The target was a cupin domain protein from Thomasclavelia.

Target sequence: MGLIIKKPDDAIIVNKKDGTHVAYYLFDEYEVHLNSLPPQTEQVWHFHQAIEEVILIIEGEIEIHYLDNDKRMRQRVQPNDLILVKDSIHTLINRSTKECKFVVFRLVLDGKNKRDLIKNDKKVVNML

Starting minibinder sequence: MILTEGTVQSMIGLLEEAAADDDEDALEAVVRFGERNTFETEAVRAEFERGVREQREQLRRNQQ

The predicted pose of the binder on its target:
Amino acid sequence: MGLIIKKPDDAIIVNKKDGTHVAYYLFDEYEVHLNSLPPQTEQVWHFHQAIEEVILIIEGEIEIHYLDNDKRMRQRVQPNDLILVKDSIHTLINRSTKECKFVVFRLVLDGKNKRDLIKNDKKVVNML
Amino acid sequence: MILTEGTVQSMIGLLEEAAADDDEDALEAVVRFGERNTFETEAVRAEFERGVREQREQLRRNQQ
């Protein structure tokens, strides 16, 4: 199979009860979620046991609150900040007056170690 | 698009999240996405349909 382009019609569009707008793009081993978090919105506290999520802040200011050894931590994050949530119990909070946007990359780990394959995977093509 | 086993597992995860959030509209958005696409096999379709039934029932229990 060649290169694949997913269009908005290929996404699952959800307006969540808490006001978050999410477009879910699903692939076999990972998901990409486009999120918009309206002003004065707090997500439900949650965590993940089997999946990994990386959050990229695109627009606006967001606070991430998380537990570290049962202590509640608070960190402001800005556009281009990248967050690996790991197994933390966390929530994203928009206390600003503007809509915030972020992308979630969700990976469903299959337990395989692919690092050695990636190191040797690059093939240089001479385009004379 | 053609819905594979992997994609359906992700969709069932979204159904479960919607039910846990008591969010019927979110759950039904996933169902509609399934209806407008093709399942790779009958077994994959049956698995998704079972997930839908289970999470719709969970929503009903949450409202009691």
């Amino acid at each position: 199979m060649g290169l694949i382009i997913k269009k908005p019609d290929d996404a699952i569009i959800v307006n969540k009860k808490d006001g978050t707008h999410v477009a879910y793009y699903l692939f076999d081993e990972y998901e990409v979620h486009l999120n918009s978090l309206p002003p004065q919105t707090e997500q439900v506290w949650h965590f993940h046991q089997a999946i990994e999520e990386v959050i990229l802040i695109i627009e606006g200011e967001i606070e991430i609150h998380y537990l570290d050894n049962d202590k509640r931590m608070r960190q402001r994050v800005q556009p281009n900040d990248l967050i690996l949530v790991k197994d933390s119990i966390h929530t994203l909070i928009n206390r600003s007056t503007k809509e915030c946007k972020f992308v979630v990359f969700r990976l469903v780990l299959d337990g395989k170690n692919k690092r050695d394959l990636i190191k040797n995977d690059k093939k240089v093509v001479n385009m004379l | 698009m053609i819905l594979t086993e992997g994609t359906v597992q992700s969709m069932i995860g979204l159904l479960e999240e919607a039910a846990a959030d008591d969010d019927e509209d979110a759950l039904e958005a996933v169902v509609r996405f399934g209806e407008r696409n093709t399942f790779e096999t009958e077994a994959v379709r049956a698995e998704f349909e079972r997930g839908v039934r289970e999470q719709r029932e969970q929503l009903r229990r949450n409202q009691q």

All structures were computer models, and the effects on binding were predicted from them rather than measured.

The first round made the replacements A26M/F33I in the binder's second helix, and their likely effect was weaker predicted binding. A26 had only grazed target V14, whereas the F33 ring had rested against target D10, A11 and I12. The variant could not be placed reliably on the target. Isoleucine may have covered that patch less well than a broad ring, although the two replacements were not tested separately. The starting design was kept.

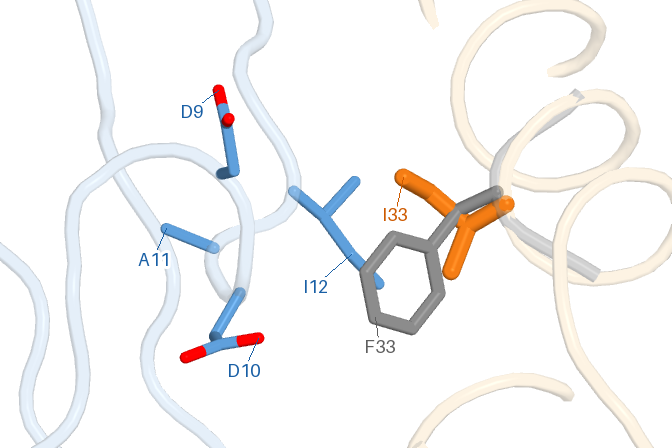
F33I near target D9, D10, A11 and I12, with the variant laid onto the earlier pose, the old side chain gray, the new one orange and target residues blue. Here and below, any dashes link polar atoms that lie close in one sampled model; the description keeps to bonds found in a majority of the models.

If L14Y/R36F went ahead, the starting design was expected to remain the better binder. In the first helix, L14 had lain against target Y24; tyrosine also reached target I12 and L26 and hydrogen-bonded to target E31. In the second helix, however, F36 offered no substitute for the hydrogen bond from R36 to the backbone of target D9. Binder E17 switched its salt bridge from target R106 to K16, and binder D22 lost its bridge to target K17. These losses may have outweighed the gains.

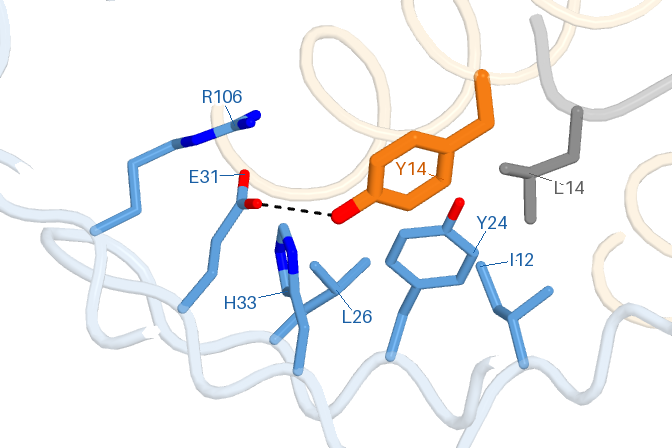
L14Y among target I12, Y24, L26 and E31.

As far as binding the target went, D23F/A29Q was predicted to be detrimental. In a binder loop, D23 had touched target K17 and hydrogen-bonded to its backbone, while A29 in the second helix had skimmed target I12, I13 and V14. No dependable pose emerged. Phenylalanine cannot make a side-chain hydrogen bond like aspartate's, and glutamine needs more room than alanine, so either could have contributed.

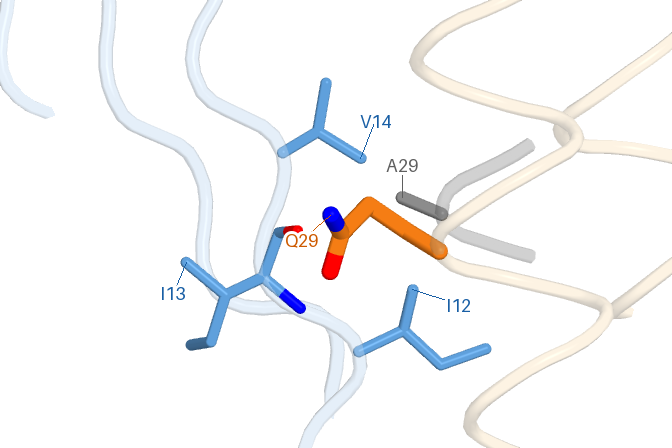
A29Q beside target I12, I13 and V14.

What L14E produced in the next round was weaker predicted binding. Leucine had supplied a nonpolar surface to the ring of target Y24. The variant's placement was uncertain, but a reasonable inference was that glutamate, whose charge is costly to remove from water, suited this site poorly.

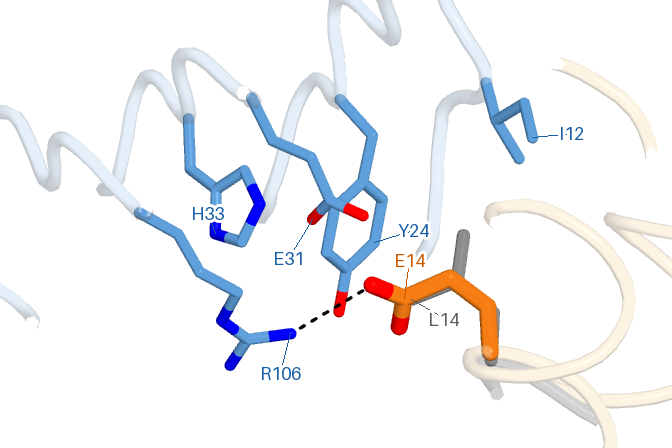
L14E near target I12, Y24, E31 and R106.

Under E17D/V30A, the computed affinity moved sharply downward. E17 in the first helix had formed a salt bridge with target R106, and V30 in the second had brushed target I12. Both side chains became shorter and perhaps fell out of reach of their partners, though there was no trustworthy pose to confirm this.

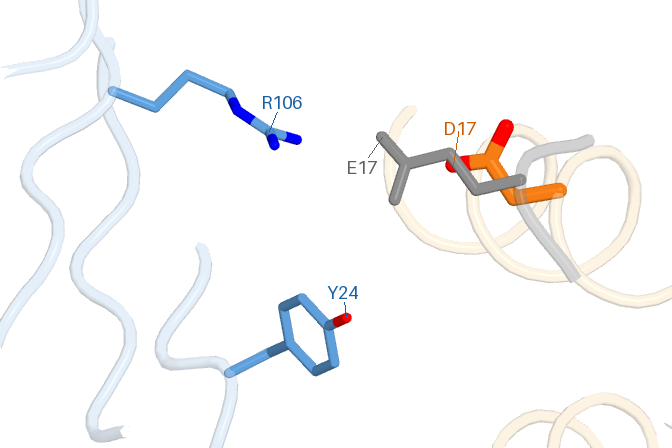
E17D near target Y24 and R106.

With L14V/E17V, the binder's modelled hold on the target loosened greatly. The original residues had engaged target Y24 and R106, respectively, and the variant had no well-defined placement. Valine is shorter than leucine, cannot form a salt bridge and favors helices less than either original residue, all plausible costs in the first helix.

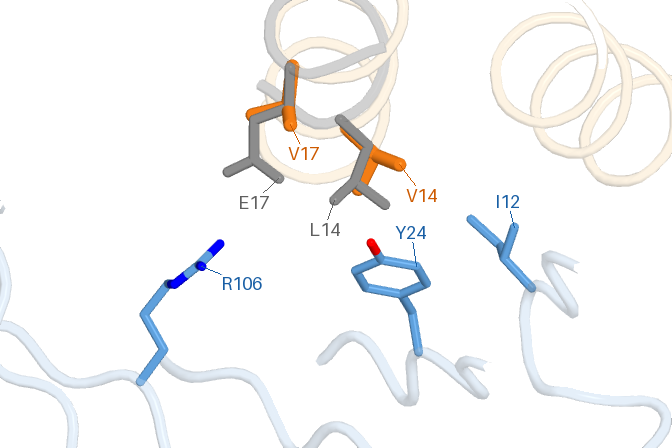
L14V/E17V with target I12, Y24 and R106.

The likely effect of M11L, also in the first helix, was a fall in predicted affinity. Methionine had lightly touched target I12 and L26. Leucine settled against target L26, while binder F33 lost contact with target D10. These small shifts did not clearly explain the result.

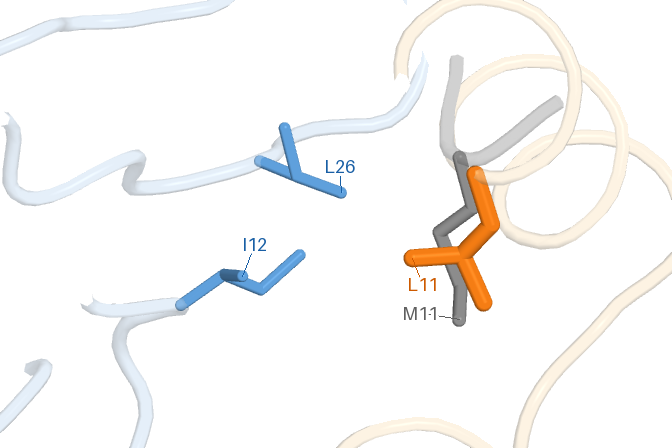
M11L beside target I12 and L26.

If L14M/F33Y were adopted, the starting design would still be the better binder, according to the prediction. M14 retained target Y24 and added target I12. Y33 kept the ring's packing and added a hydrogen bond to the backbone of target D10, and binder E17 gained a salt bridge to target K16. The contacts therefore did not account for the decline.

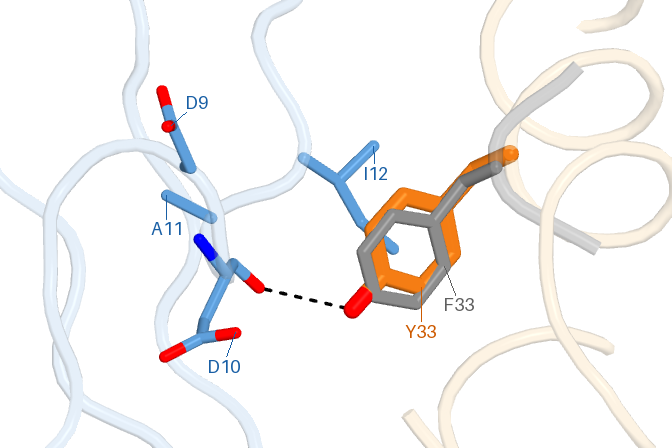
F33Y against target D9, D10, A11 and I12.

For predicted binding, T7I/D21E was beneficial. Both positions lay in the first helix. T7 had contacted target L26, and the more hydrophobic isoleucine covered target F27 as well. D21 had scarcely reached target K17, whereas glutamate, one carbon longer, formed a salt bridge with target K16. Binder L14 also gained target L26, and binder R36 bonded to the backbone of target A11. Better nonpolar coverage, better charge pairing or both could have helped. This variant became the best design so far.

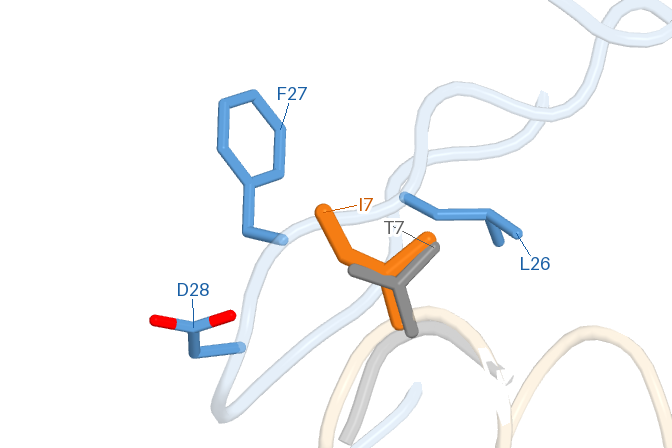
T7I beside target L26, F27 and D28.

What E17L produced on this new background was weaker computed binding. The salt bridge to target R106 disappeared, leaving leucine in only glancing contact with target K16 and Y24. Binder A26 gained packing, but binder M1, L14 and D23 each lost an interaction. As a lone replacement, it supported the inference that position 17 needed its charged side chain.

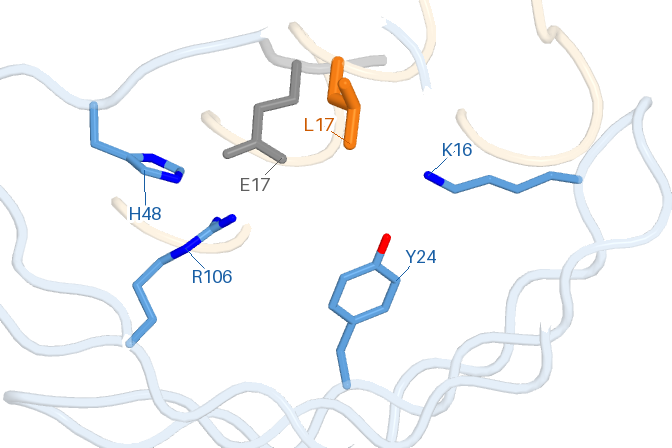
E17L among target K16, Y24, H48 and R106.

Under A20V, the predicted affinity moved upward. Alanine, late in the first helix, had made no lasting contact, but valine reached target V124, apparently adding a useful hydrophobic patch. Along the same helix, Q9 met target R115, and E16 gained a salt bridge to that arginine and a hydrogen bond to the backbone of target N120. The replacement was carried forward.

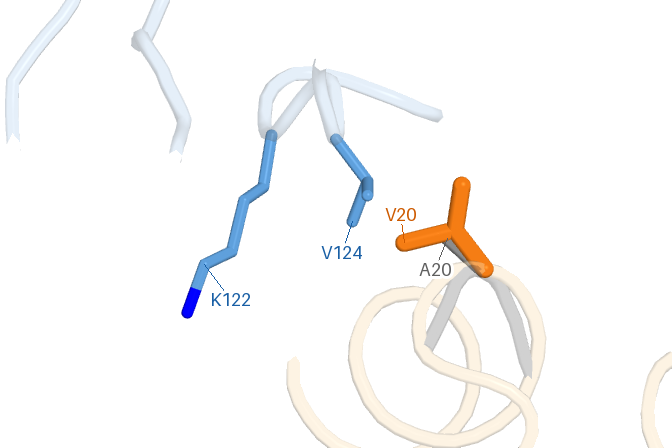
A20V near target K122 and V124, with the old binder laid onto the new pose.

With L14D/E16Q, the predicted hold on the target loosened markedly. D14 still touched target Y24, but lost target L26 and brought a negative charge close to target E31. Q16 gave up the glutamate's contacts with target R115, K119 and N120, and binder V20 left target V124. Repulsion at position 14 would agree with the L14E result, although the losses at position 16 could also have mattered.

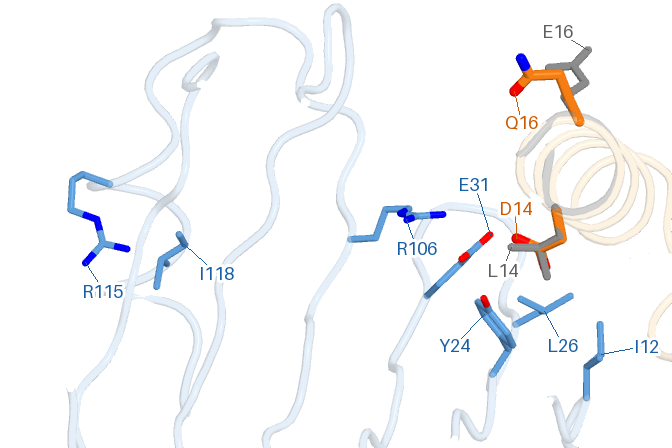
L14D/E16Q with target Y24, L26, E31 and R115.

The likely effect of Q9F/A26V was that modelled binding grew stronger. In the first helix, Q9 had touched target K114 and hydrogen-bonded to target R115; phenylalanine instead nestled among target V108, G111, R115 and I118. In the second helix, V26 turned a marginal contact with target V14 into packing against both V14 and K16. Binder A29 also met target V14, and binder E5 and E47 took over from E16 in pairing with target R115. Either replacement may have helped by burying more nonpolar surface, and both were retained.

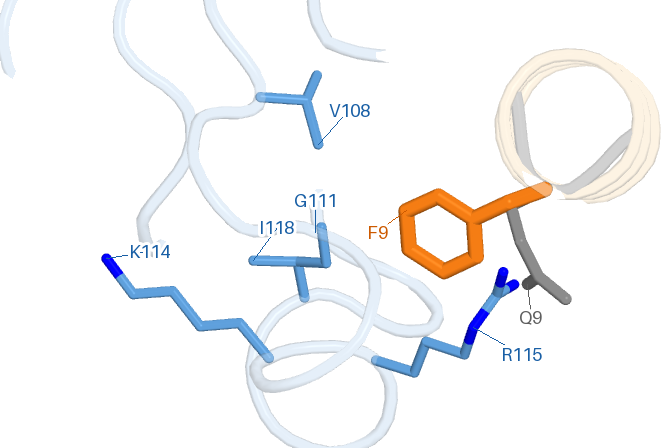
Q9F among target V108, G111, K114, R115 and I118.

If V20R/V30I went ahead, the best design so far was expected to remain the stronger binder. R20 exchanged packing against target V124 for a hydrogen bond with target N120, a partner that binder E16 lost. Binder E17 also lost a salt bridge to target K122. Since I30 contacted target I12 as valine had, the visible disruption centered on position 20, but its share of the cost was not isolated.

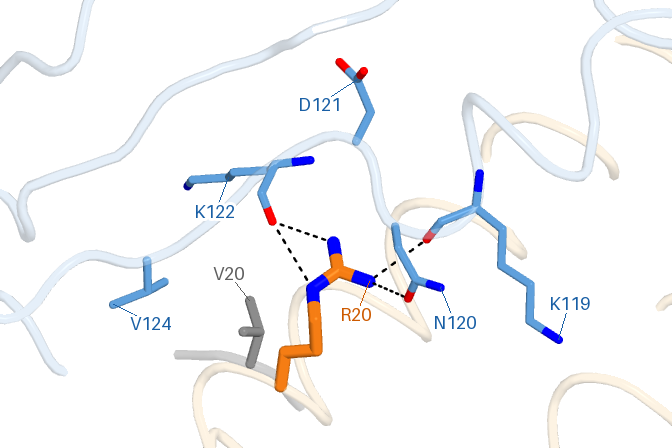
V20R near target N120, K122 and V124.

As far as computed binding went, E16N/E21W was strongly detrimental. The shorter N16 bonded to the backbone of target K119 instead of N120. W21 lay against target V44 and K122 but sacrificed the glutamate's salt bridges to target K16 and K122, and neighboring binder D22 lost its bridge to target K17. A large ring seemed a poor exchange for charge pairing among these lysines.

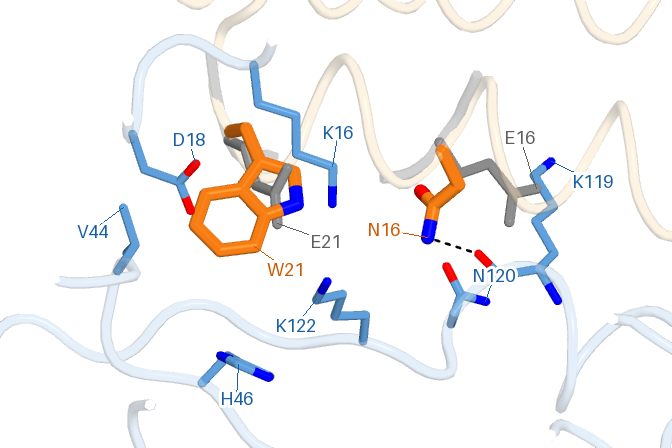
E16N/E21W with target K16, V44, K119, N120 and K122.

What E21R produced was much weaker predicted binding. Arginine touched target V44 but put a positive charge beside target K16 and K122, the lysines that glutamate had bridged. Binder L14, E16 and E17 lost interactions too. This single replacement suggested that negative charge at position 21 helped seat the first helix.

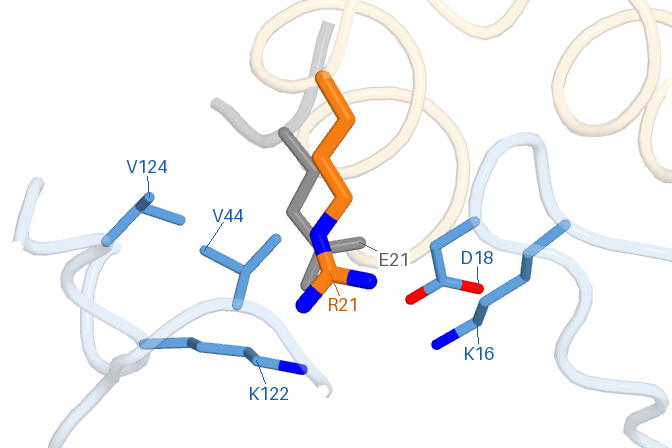
E21R near target K16, V44 and K122.

Under D25E, the computed affinity hardly moved. At this second-helix position, both aspartate and glutamate only skirted target V14 and N15, so the extra length apparently found nothing new to engage. D25 was kept.

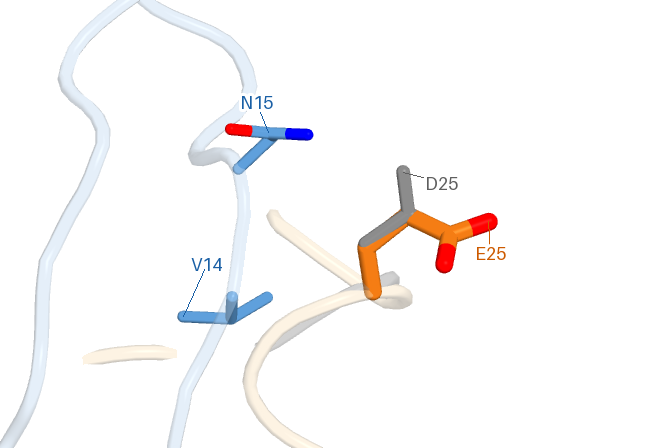
D25E beside target V14 and N15.

With E5R/V30I, the binder's hold was predicted to loosen. E5, early in the first helix, had paired with target K112 and R115, whereas arginine found no stable partner. The bridge from E47 in the binder's third helix to target R115 also vanished, as did the contact of binder A29 with target V14. I30 still met target I12. Charge reversal was a plausible cause, but V30I had now appeared in two poorer variants and could not be excluded.

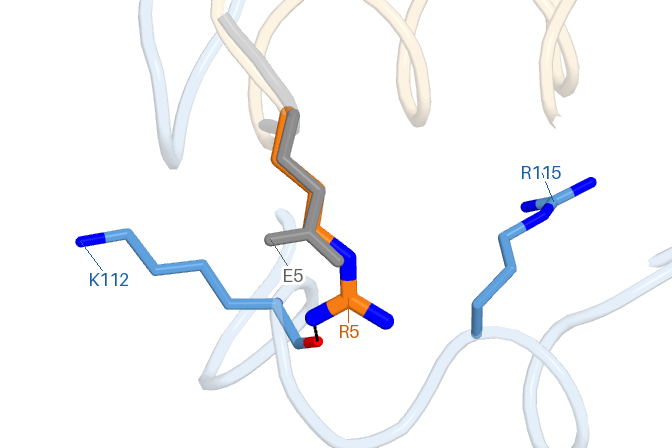
E5R near target K112 and R115.

The likely effect of E21I/R36M was a large drop in predicted affinity. I21 made only faint contact with target K16, K122 and V124, and M36 lost the hydrogen bond to the backbone of target A11. Binder E16 and E17 gained salt bridges, while binder E5, D22 and E47 each lost one. The result was consistent with a need for glutamate at position 21, with a possible further cost at position 36.

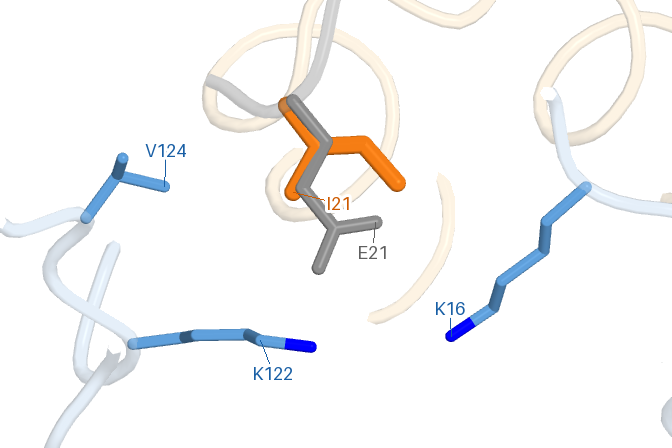
E21I near target K16, K122 and V124.

The best design overall carried T7I/Q9F/A20V/D21E/A26V. Its interface was modelled with confidence, and it was predicted to bind far better than the starting design.

Final sequence: MILTEGIVFSMIGLLEEAAVEDDEDVLEAVVRFGERNTFETEAVRAEFERGVREQREQLRRNQQ

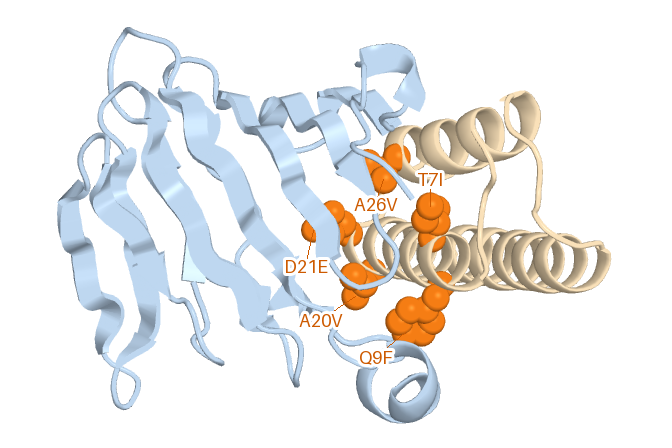
The whole final complex, with the target pale blue, the binder pale orange and side chains that differ from the start as orange spheres.

The predictions favored a binder whose first helix matched nonpolar side chains to nonpolar patches: I7 on target L26 and F27, F9 near target V108 and I118, L14 on target Y24 and L26, and V20 on target V124. The second helix extended this surface, with small hydrophobic residues at 26, 29 and 30 and a ring at 33 along the target stretch from D10 to K16. Of the retained replacements, only A20V was tested alone.

Around this packing, the predictions favored acidic side chains facing the target's basic ones, most clearly binder E21 with target K16 and K122, and binder E17 with target R106 and K122. Binder E5 and E47 paired with target R115, and binder D22 with target K17, while binder E16, D23 and R36 hydrogen-bonded to the target backbone. The models argued against removing or reversing the favored negative charges, placing an acid at position 14 near target E31, and giving up established polar interactions merely to gain a larger hydrophobic side chain.